# Nanobody mutants against a MmcQ/YjbR family protein

The target was a MmcQ/YjbR family DNA-binding protein from *Phenylobacterium*.

Target sequence: MVTPDNLRHLALLLPETQEGDDHGKPAFLVGKKIFCTLSEEAAVVRLAAEDQHNLLEDGVIEAIPGYWGRKGWTRVHLPAADEARVKTLPRLAWDGVAPKRIPRP

Starting nanobody, numbered sequentially along the chain: EVQLVESGGGLVQPGRSLTLSCAASGFSVRYKAMGWYRQAPGKQRELVAAIYAEDIQYADSVKGRFTISRDNAKNSIYLQMNSLRPEDTALYYCAAYSLVGEAEYWGQGTQVTVSS

Computed backbone of the complex, before any changes:
């Protein structure tokens, strides 16, 4: 199982990523754009439409209902999610919002 | 510990403007998905506007007339309502979403009445 702390470390390795805090619920930003938020058993990441579509898995990786999901916001249930798959998510989300001037790792 | 307090409602004539405010405590509005909902008598509560990071959504009935905004320093969100119509009459609620995209916290509401 990937923990929120594992994802936090992965997110902070991404260029120019800053961490914010919402009463113990980390949020990660690049260029003032939020791309990932974490809670005790879930992560929410903003994915490009193609990535979101390709990664959906009922009960595990699901688009947020309604408007937010249509904008790419995706909920990940960390206890059930495949470790290798989840570890790719911070980079995918970051890439979709990071300013183009920042070299992609 | 989470509180949302709406203000700014009132009685106005059609075509006029109002600004609603929602002051939040117990969390930061900067990192939270938030929205304005309204409920007219005998109707279901409906989403009016929502904001999360840079993403903003409006109900079709208010596009071009209403603007949602956020002030991180005051830990507040606002709803600027222009060109008000009688059908905008409702109790307006501020809401904060859970990570799963459903509203989890609600204010008590502020009444907006548009009447000639």
């Amino acid at each position: 199982m990937v923990t929120p702390d594992n994802l936090r470390h992965l997110a902070l390795l991404l260029p120019e990523t800053q961490e914010g805090d919402d009463h113990g619920k980390p949020a990660f930003l690049v260029g003032k754009k939020i791309f990932c938020t974490l809670s005790e058993e879930a992560a929410v990441v903003r994915l490009a439409a193609e990535d979101q579509h390709n990664l959906l898995e009922d009960g595990v990786i699901e688009a947020i209902p309604g408007y937010w999901g249509r904008k790419g916001w995706t909920r990940v249930h960390l206890p059930a999610a495949d470790e290798a798959r989840v570890k790719t998510l911070p980079r995918l989300a970051w890439d979709g919002v990071a300013p183009k001037r920042i070299p992609r790792p | 510990e989470v509180q949302l307090v709406e203000s700014g409602g009132g009685l106005v004539q059609p075509g006029r403007s109002l600004t609603l405010s929602c002051a939040a405590s117990g969390f930061s509005v900067r990192y939270k998905a938030m929205g304005w909902y309204r409920q007219a008598p005998g109707k279901q509560r409906e989403l009016v506007a929502a904001i999360y990071a840079e993403d903003i959504q409006y109900a079709d009935s208010v596009k071009g007339r209403f603007t949602i905004s956020r002030d991180n320093a005051k830990n507040s969100i606002y709803l600027q309502m222009n060109s008000l119509r009688p059908e905008d009459t409702a109790l307006y609620y501020c809401a904060a979403y859970s990570l799963v995209g459903e509203a989890e916290y609600w204010g008590q509401g502020t009444q907006v009445t548009v009447s000639s």

All structures and binding outcomes here were predicted, and experiments might show something different.

## Mutant 1

The pair p.Ala50Trp + p.Tyr97Phe was computed to be unfavorable relative to the start, which remained the working design. Binder Ala50 in CDR2 had rested against target Trp68, a helix residue that Tyr97 in CDR3 only grazed. The mutant could not be placed reliably on the target. An indole replacing a methyl group may have crowded Trp68, although neither mutation was tested alone.

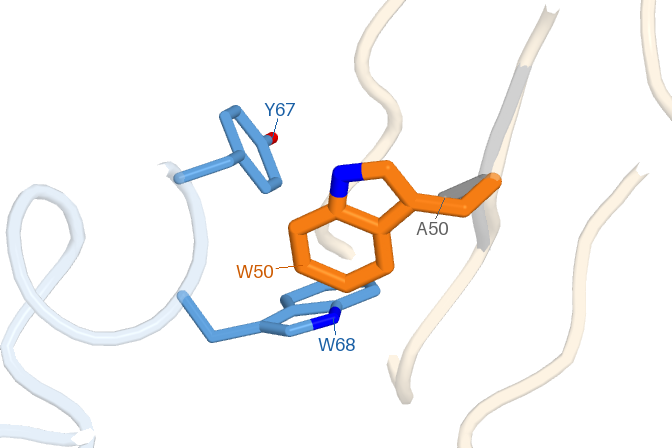
Close-up of p.Ala50Trp laid onto the earlier pose near target Tyr67 and Trp68, with the old side chain gray, the new one orange and target residues blue. In every panel, a dashed line is a polar contact in that particular model; a bond that most other predictions lack is treated as absent in the text.

## Mutant 2

In CDR2, p.Ala53Leu + p.Gln57Val was computed to be unfavorable and was dropped. Ala53 had packed against target Ile34, and binder Gln57 against target Tyr67. No dependable pose emerged to show the new contacts. Leucine may have been too bulky, or the branched valine too short to reach the aromatic ring.

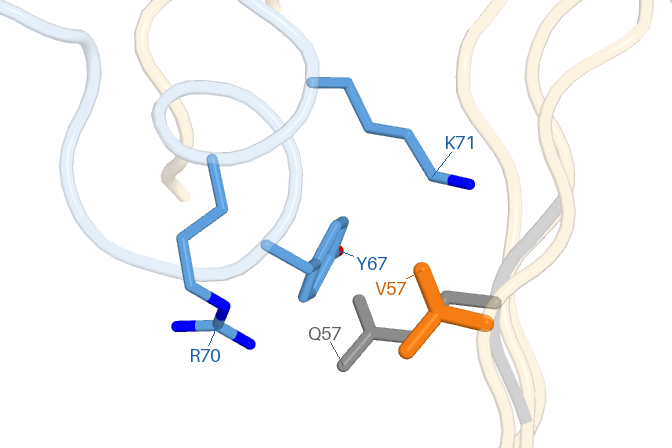
The p.Gln57Val site with target Tyr67, Arg70 and Lys71.

## Mutant 3

The single CDR2 mutation p.Glu54His was computed to be unfavorable and was not kept. Glutamate had lain against target Lys33, without a salt bridge. With histidine the binding arrangement was uncertain; perhaps a rigid ring fitted beside the lysine less well than a flexible polar chain.

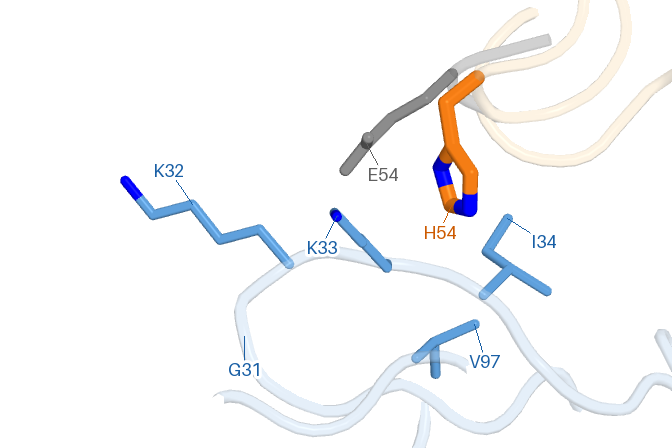
The p.Glu54His site with target Lys32, Lys33 and Ile34.

## Mutant 4

Combining p.Tyr31Thr + p.Tyr52Phe was computed to be unfavorable, so the working design stood. Tyr31 in CDR1 had spread across target Gly20, Asp21, Asp22, Ala27, Leu29 and Ile34, while Tyr52 in CDR2 had met target Trp68 and Trp73. The mutant lacked a trustworthy pose. Threonine probably could not cover that broad strand surface, though losing the Tyr52 hydroxyl might also have mattered.

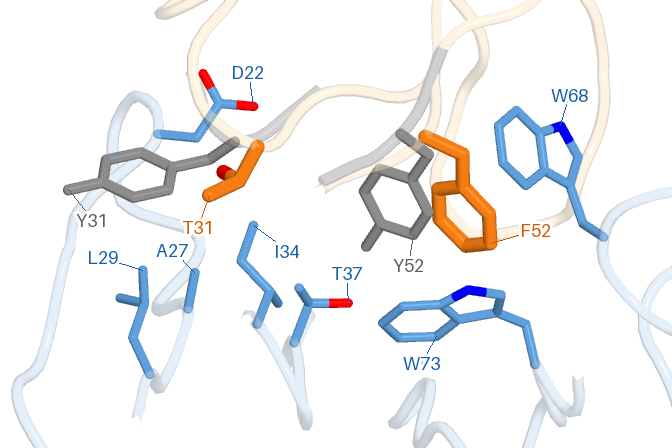
The pair p.Tyr31Thr + p.Tyr52Phe laid onto the earlier pose, with target Asp22, Ala27, Ile34, Trp68 and Trp73.

## Mutant 5

The CDR1 mutations p.Gly26Gln + p.Tyr31Arg were together computed to be unfavorable and were set aside. Gly26 had only brushed target His23, and the new side chains could not be located with confidence. Both replacements of binder Tyr31 had now accompanied a setback, suggesting that its patch preferred an aromatic ring, although each had come with another mutation.

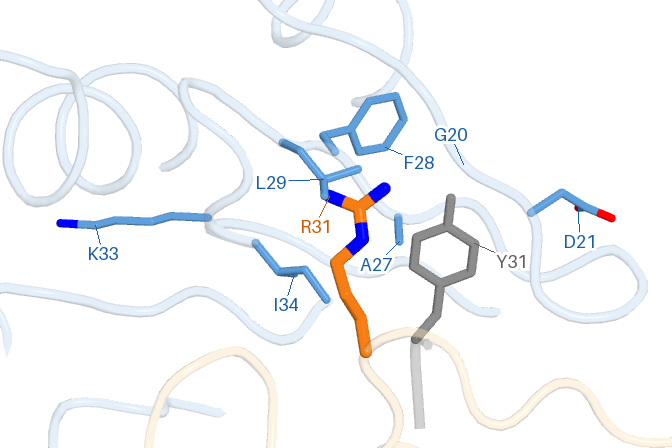
The p.Tyr31Arg mutation laid onto the earlier pose, with target Gly20, Asp21, Ala27, Leu29 and Ile34.

## Mutant 6

Introducing p.Phe27Pro was computed to be unfavorable, and phenylalanine stayed. This CDR1 residue had made only glancing contact with target Asp22 and His23, and the mutant gave no reliable pose. Proline restricts the backbone and removes its amide hydrogen, so it may have distorted the loop.

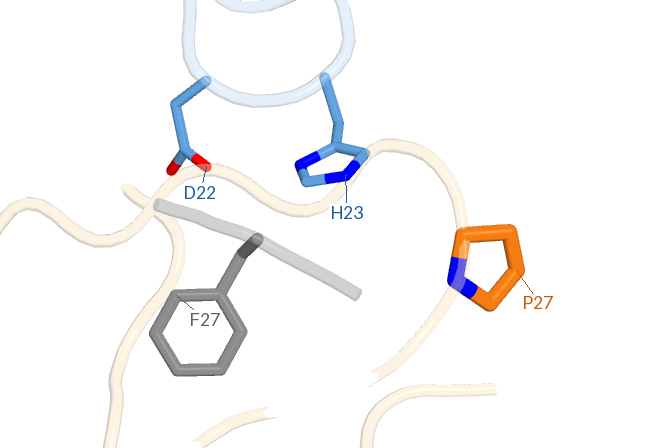
The p.Phe27Pro mutation laid onto the earlier pose beside target Asp22 and His23.

## Mutant 7

Also in CDR1, p.Lys32Tyr was computed to be unfavorable and was discarded. Binder Lys32 had sat near the likewise positive target Lys25, so removing its charge might have been expected to help. That contact did not explain the result, and the mutant's placement was uncertain.

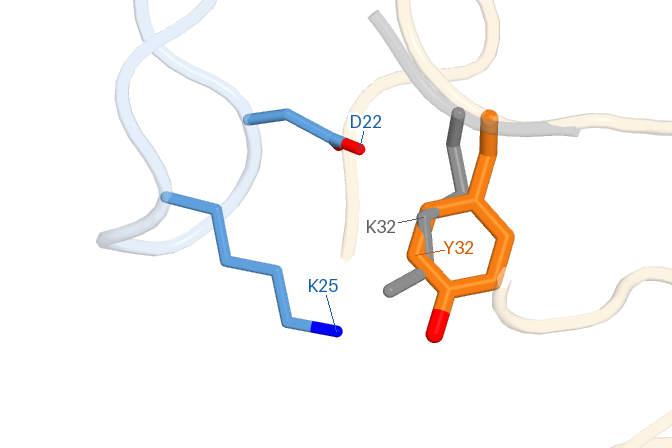
The binder's p.Lys32Tyr site with target Asp22 and Lys25.

## Mutant 8

The pair p.Arg30Trp + p.Glu54Gln was computed to be roughly neutral and was not adopted. In CDR1, tryptophan skimmed target Leu29 and Ile34 as arginine had, and also grazed target Lys32. Binder Gln54 kept the packing against target Lys33 and added a hydrogen bond to the Ile34 backbone. Taken with the histidine result, this suggested that shape mattered more than charge at position 54.

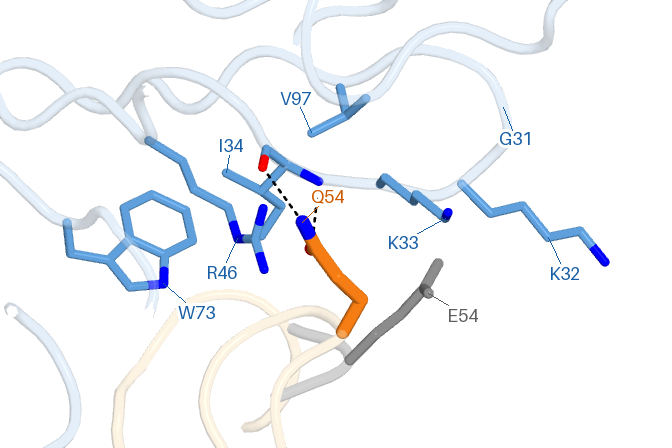
The p.Glu54Gln site with target Lys32, Lys33 and Ile34.

## Mutant 9

In CDR3, p.Gly101Asp was computed to be favorable, and this mutant became the working design. Glycine had made no lasting contact, whereas aspartate formed a salt bridge with target Lys25. Nearby, binder Leu99 gained packing against target Trp73, and binder Val100 against target Leu38 and Ser39. The charge pair probably helped seat the loop, perhaps aided by the loss of glycine's flexibility.

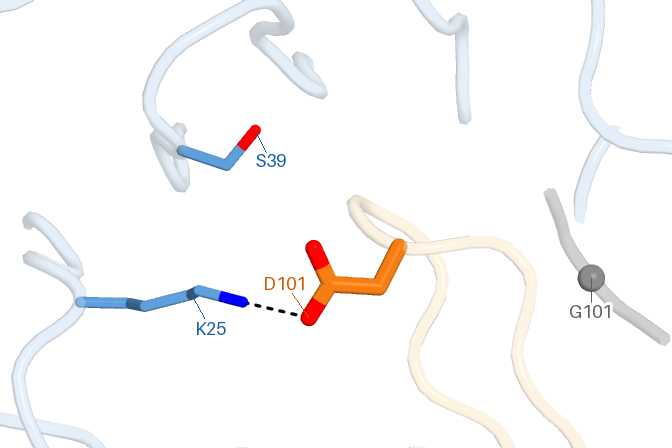
The p.Gly101Asp site with target Lys25 and Ser39, the old binder laid onto the new pose.

## Mutant 10

Adding p.Ser98Asp was computed to be favorable, and it was carried forward with Asp101. This CDR3 serine had lacked a steady partner, but aspartate made another salt bridge to target Lys25. A lysine ammonium group can engage several acceptors, and the extra attraction apparently outweighed the renewed proximity of binder Lys32 to that same positive charge.

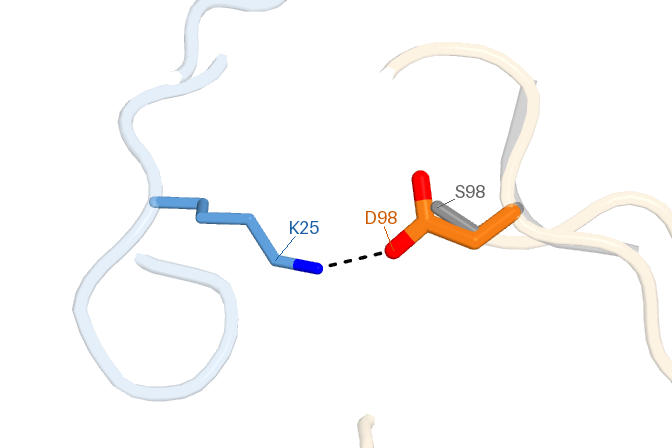
The p.Ser98Asp site with target Lys25.

## Mutant 11

The CDR3 pair p.Tyr97Arg + p.Val100Thr was computed to be favorable, and both entered the working design. Tyr97 had by now only grazed target Ile64; arginine lightly touched Ile64 and Pro65. Binder Val100 had packed against target Leu38, Ser39, Ala42, Ala43 and Val44. Threonine instead met Thr37, Ser39 and Val44, preserving the backbone hydrogen bond to target Arg75.

Elsewhere, binder Leu99 exchanged target Trp73 for Trp68, binder Lys32 no longer sat close to target Lys25, and binder Glu102 lost its packing against target Arg75. Threonine, shaped like valine but polar, may have suited its hydroxyl-bearing neighbors, but the gain could not be assigned to either mutation.

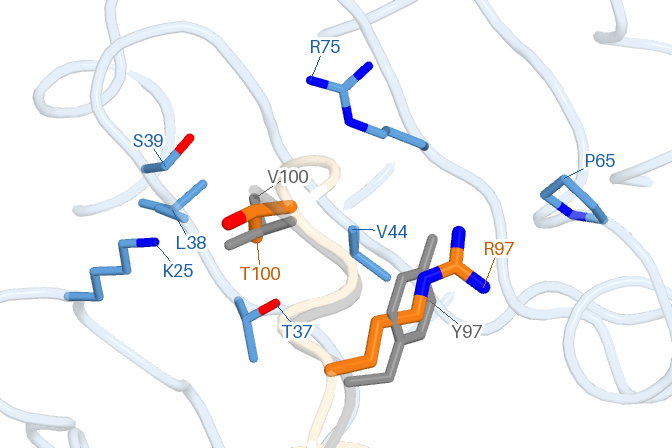
The pair p.Tyr97Arg + p.Val100Thr with target Thr37, Ser39, Val44, Pro65 and Arg75.

## Mutant 12

The CDR2 mutation p.Asp55Ser was computed to be strongly unfavorable and was rejected. Aspartate had formed a salt bridge with target Arg46, hydrogen-bonded to Trp73 and packed against Trp68 and Lys71. Serine retained only the Trp68 contact. Shorter and uncharged, it apparently could not sustain this network.

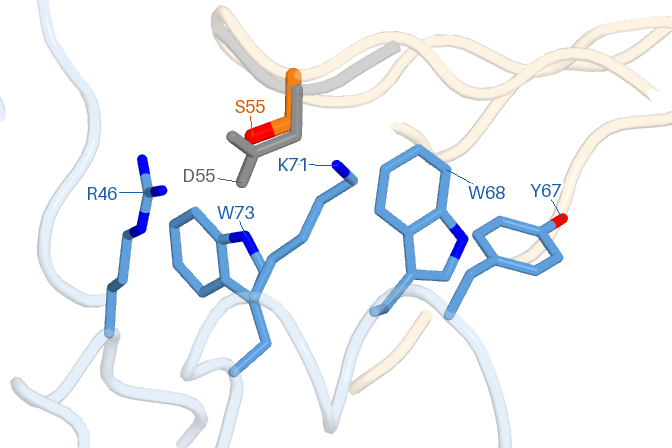
The p.Asp55Ser site with target Arg46, Trp68, Lys71 and Trp73.

## Mutant 13

With p.Phe27His, the computed effect was about neutral, and the working design was unchanged. Histidine brushed target Asp22 and His23 much as phenylalanine had, suggesting that another flat ring could serve here. Binder Tyr31 gained packing against target Leu29 and binder Asp98 against target Lys25, while binder Arg97 came near the similarly charged target Arg75.

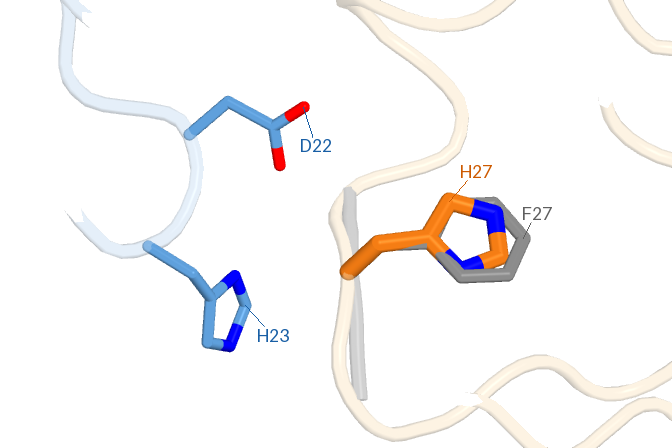
The p.Phe27His site with target Asp22 and His23.

## Mutant 14

At the same position, p.Phe27Glu was computed to be strongly unfavorable, so Phe27 was retained. Glutamate packed against target His23 but brought a negative charge close to target Asp22, and binder Ser28 lost its backbone hydrogen bond to that aspartate. Repulsion plausibly disturbed CDR1, as proline may have done through its backbone. Even a residue making little contact could therefore be costly to replace.

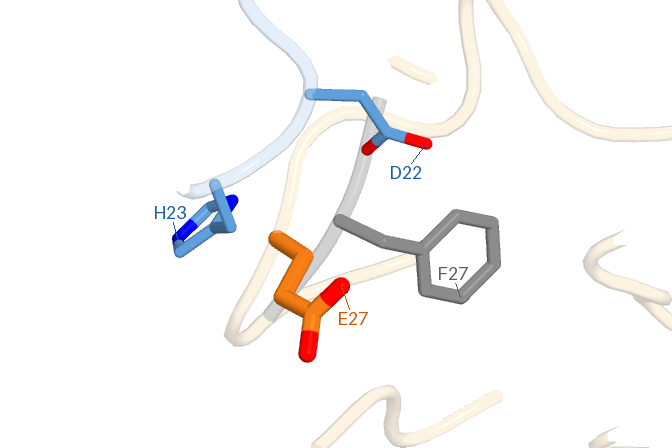
The p.Phe27Glu site with target Asp22 and His23.

## Mutant 15

Together, p.Gln57Trp + p.Leu99Met were computed to make little difference, and neither was kept. Tryptophan in CDR2 lay against target Tyr67 as glutamine had. Methionine in CDR3 reproduced leucine's contacts with target Val44, Ile64 and Trp68, consistent with a hydrophobic patch that accepted either nonpolar chain.

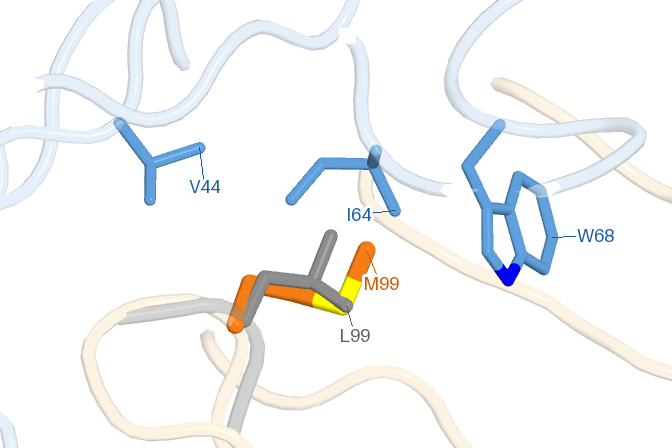
The p.Leu99Met site with target Val44, Ile64 and Trp68.

## Mutant 16

On its own, p.Arg97Thr was computed to be essentially neutral, and arginine remained. Threonine gave up the faint contacts with target Ile64 and Pro65 and found no steady replacement. Arginine thus seemed dispensable, although this did not establish whether mutant 11 had benefited from removing Tyr97 or from introducing Thr100.

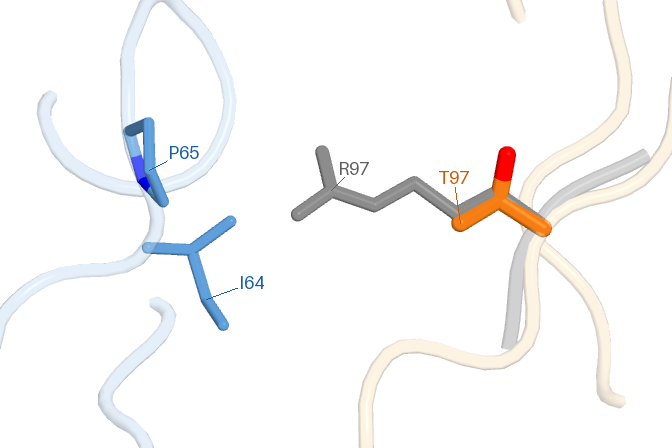
The p.Arg97Thr site with target Ile64 and Pro65.

## Mutant 17

The acid-to-amide mutation p.Asp98Asn was computed to be unfavorable and was not carried forward. The salt bridge to target Lys25 dwindled to a light touch, and binder Leu99 lost contact with target Trp68. A new backbone hydrogen bond from binder Gly26 to target His23 did not compensate, nor did packing of binder Tyr31 and Glu102 against target Leu29 and Arg75, respectively. Since both serine and asparagine fared worse than aspartate, charge probably mattered here.

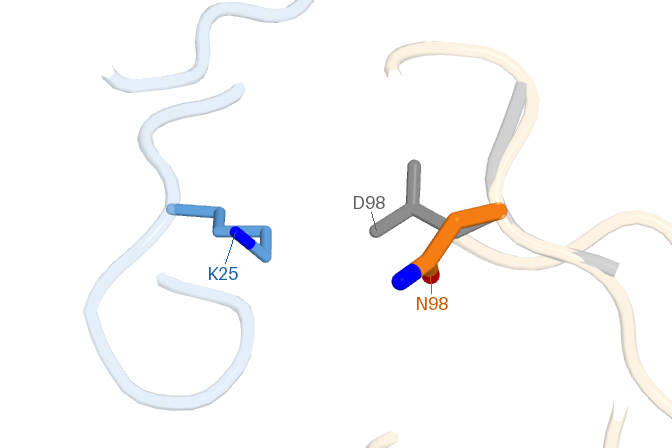
The p.Asp98Asn site with target Lys25.

## Mutant 18

The combination p.Tyr52Phe + p.Asp101Glu was computed to be about neutral, leaving the working design as it was. Phenylalanine preserved the packing against target Trp68 and Trp73. Glutamate kept the salt bridge with target Lys25 and also reached Ser39. The apparent tolerance of binder Phe52 pointed toward p.Tyr31Thr as the liability in mutant 4, though the backgrounds differed.

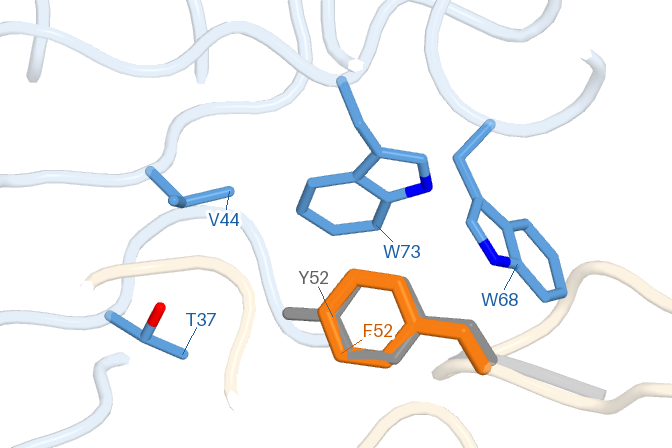
The p.Tyr52Phe site with target Thr37, Val44, Trp68 and Trp73.

## The best design and what the predictions favored

Mutant 11 was the best overall, carrying p.Tyr97Arg + p.Ser98Asp + p.Val100Thr + p.Gly101Asp, all in CDR3. It was computed to be far more favorable than the start, and its interface was predicted with confidence.

Final sequence: EVQLVESGGGLVQPGRSLTLSCAASGFSVRYKAMGWYRQAPGKQRELVAAIYAEDIQYADSVKGRFTISRDNAKNSIYLQMNSLRPEDTALYYCAARDLTDEAEYWGQGTQVTVSS

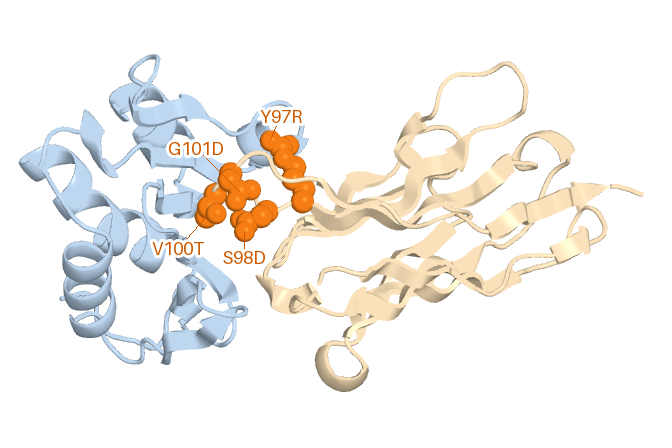
The whole final complex, with the target pale blue, the binder pale orange and side chains that differ from the start as orange spheres.

The predictions favored acidic binder residues facing the target's basic strand residues: Asp55 at target Arg46, and Asp98 and Asp101 at target Lys25. Glutamate also appeared acceptable at position 101. Between the CDR3 acids, the preferred design placed a nonpolar chain at 99, where leucine or methionine covered target Val44, Ile64 and Trp68, and threonine at 100 beside target Thr37 and Ser39.

They also favored keeping the aromatic packing, with binder Tyr31 across the target strands around Ala27 and Ile34, and tyrosine or phenylalanine at binder position 52 against target Trp68 and Trp73. Small alanines at binder positions 33, 50 and 53 lay against these tryptophans. Backbone hydrogen bonds linked binder Ser28 to target Asp22 and binder Ile56 to target Tyr67, while binder Lys32 formed a salt bridge with target Asp22 in the final model.

The predictions argued most strongly against losing the binder's Asp55 or placing an acid at position 27, near target Asp22. They also disfavored proline at binder position 27, tyrosine at 32, histidine at 54 and removal of the charge at 98. Replacing Tyr31 or enlarging Ala50 or Ala53 looked risky as well, though that evidence came only from paired mutations.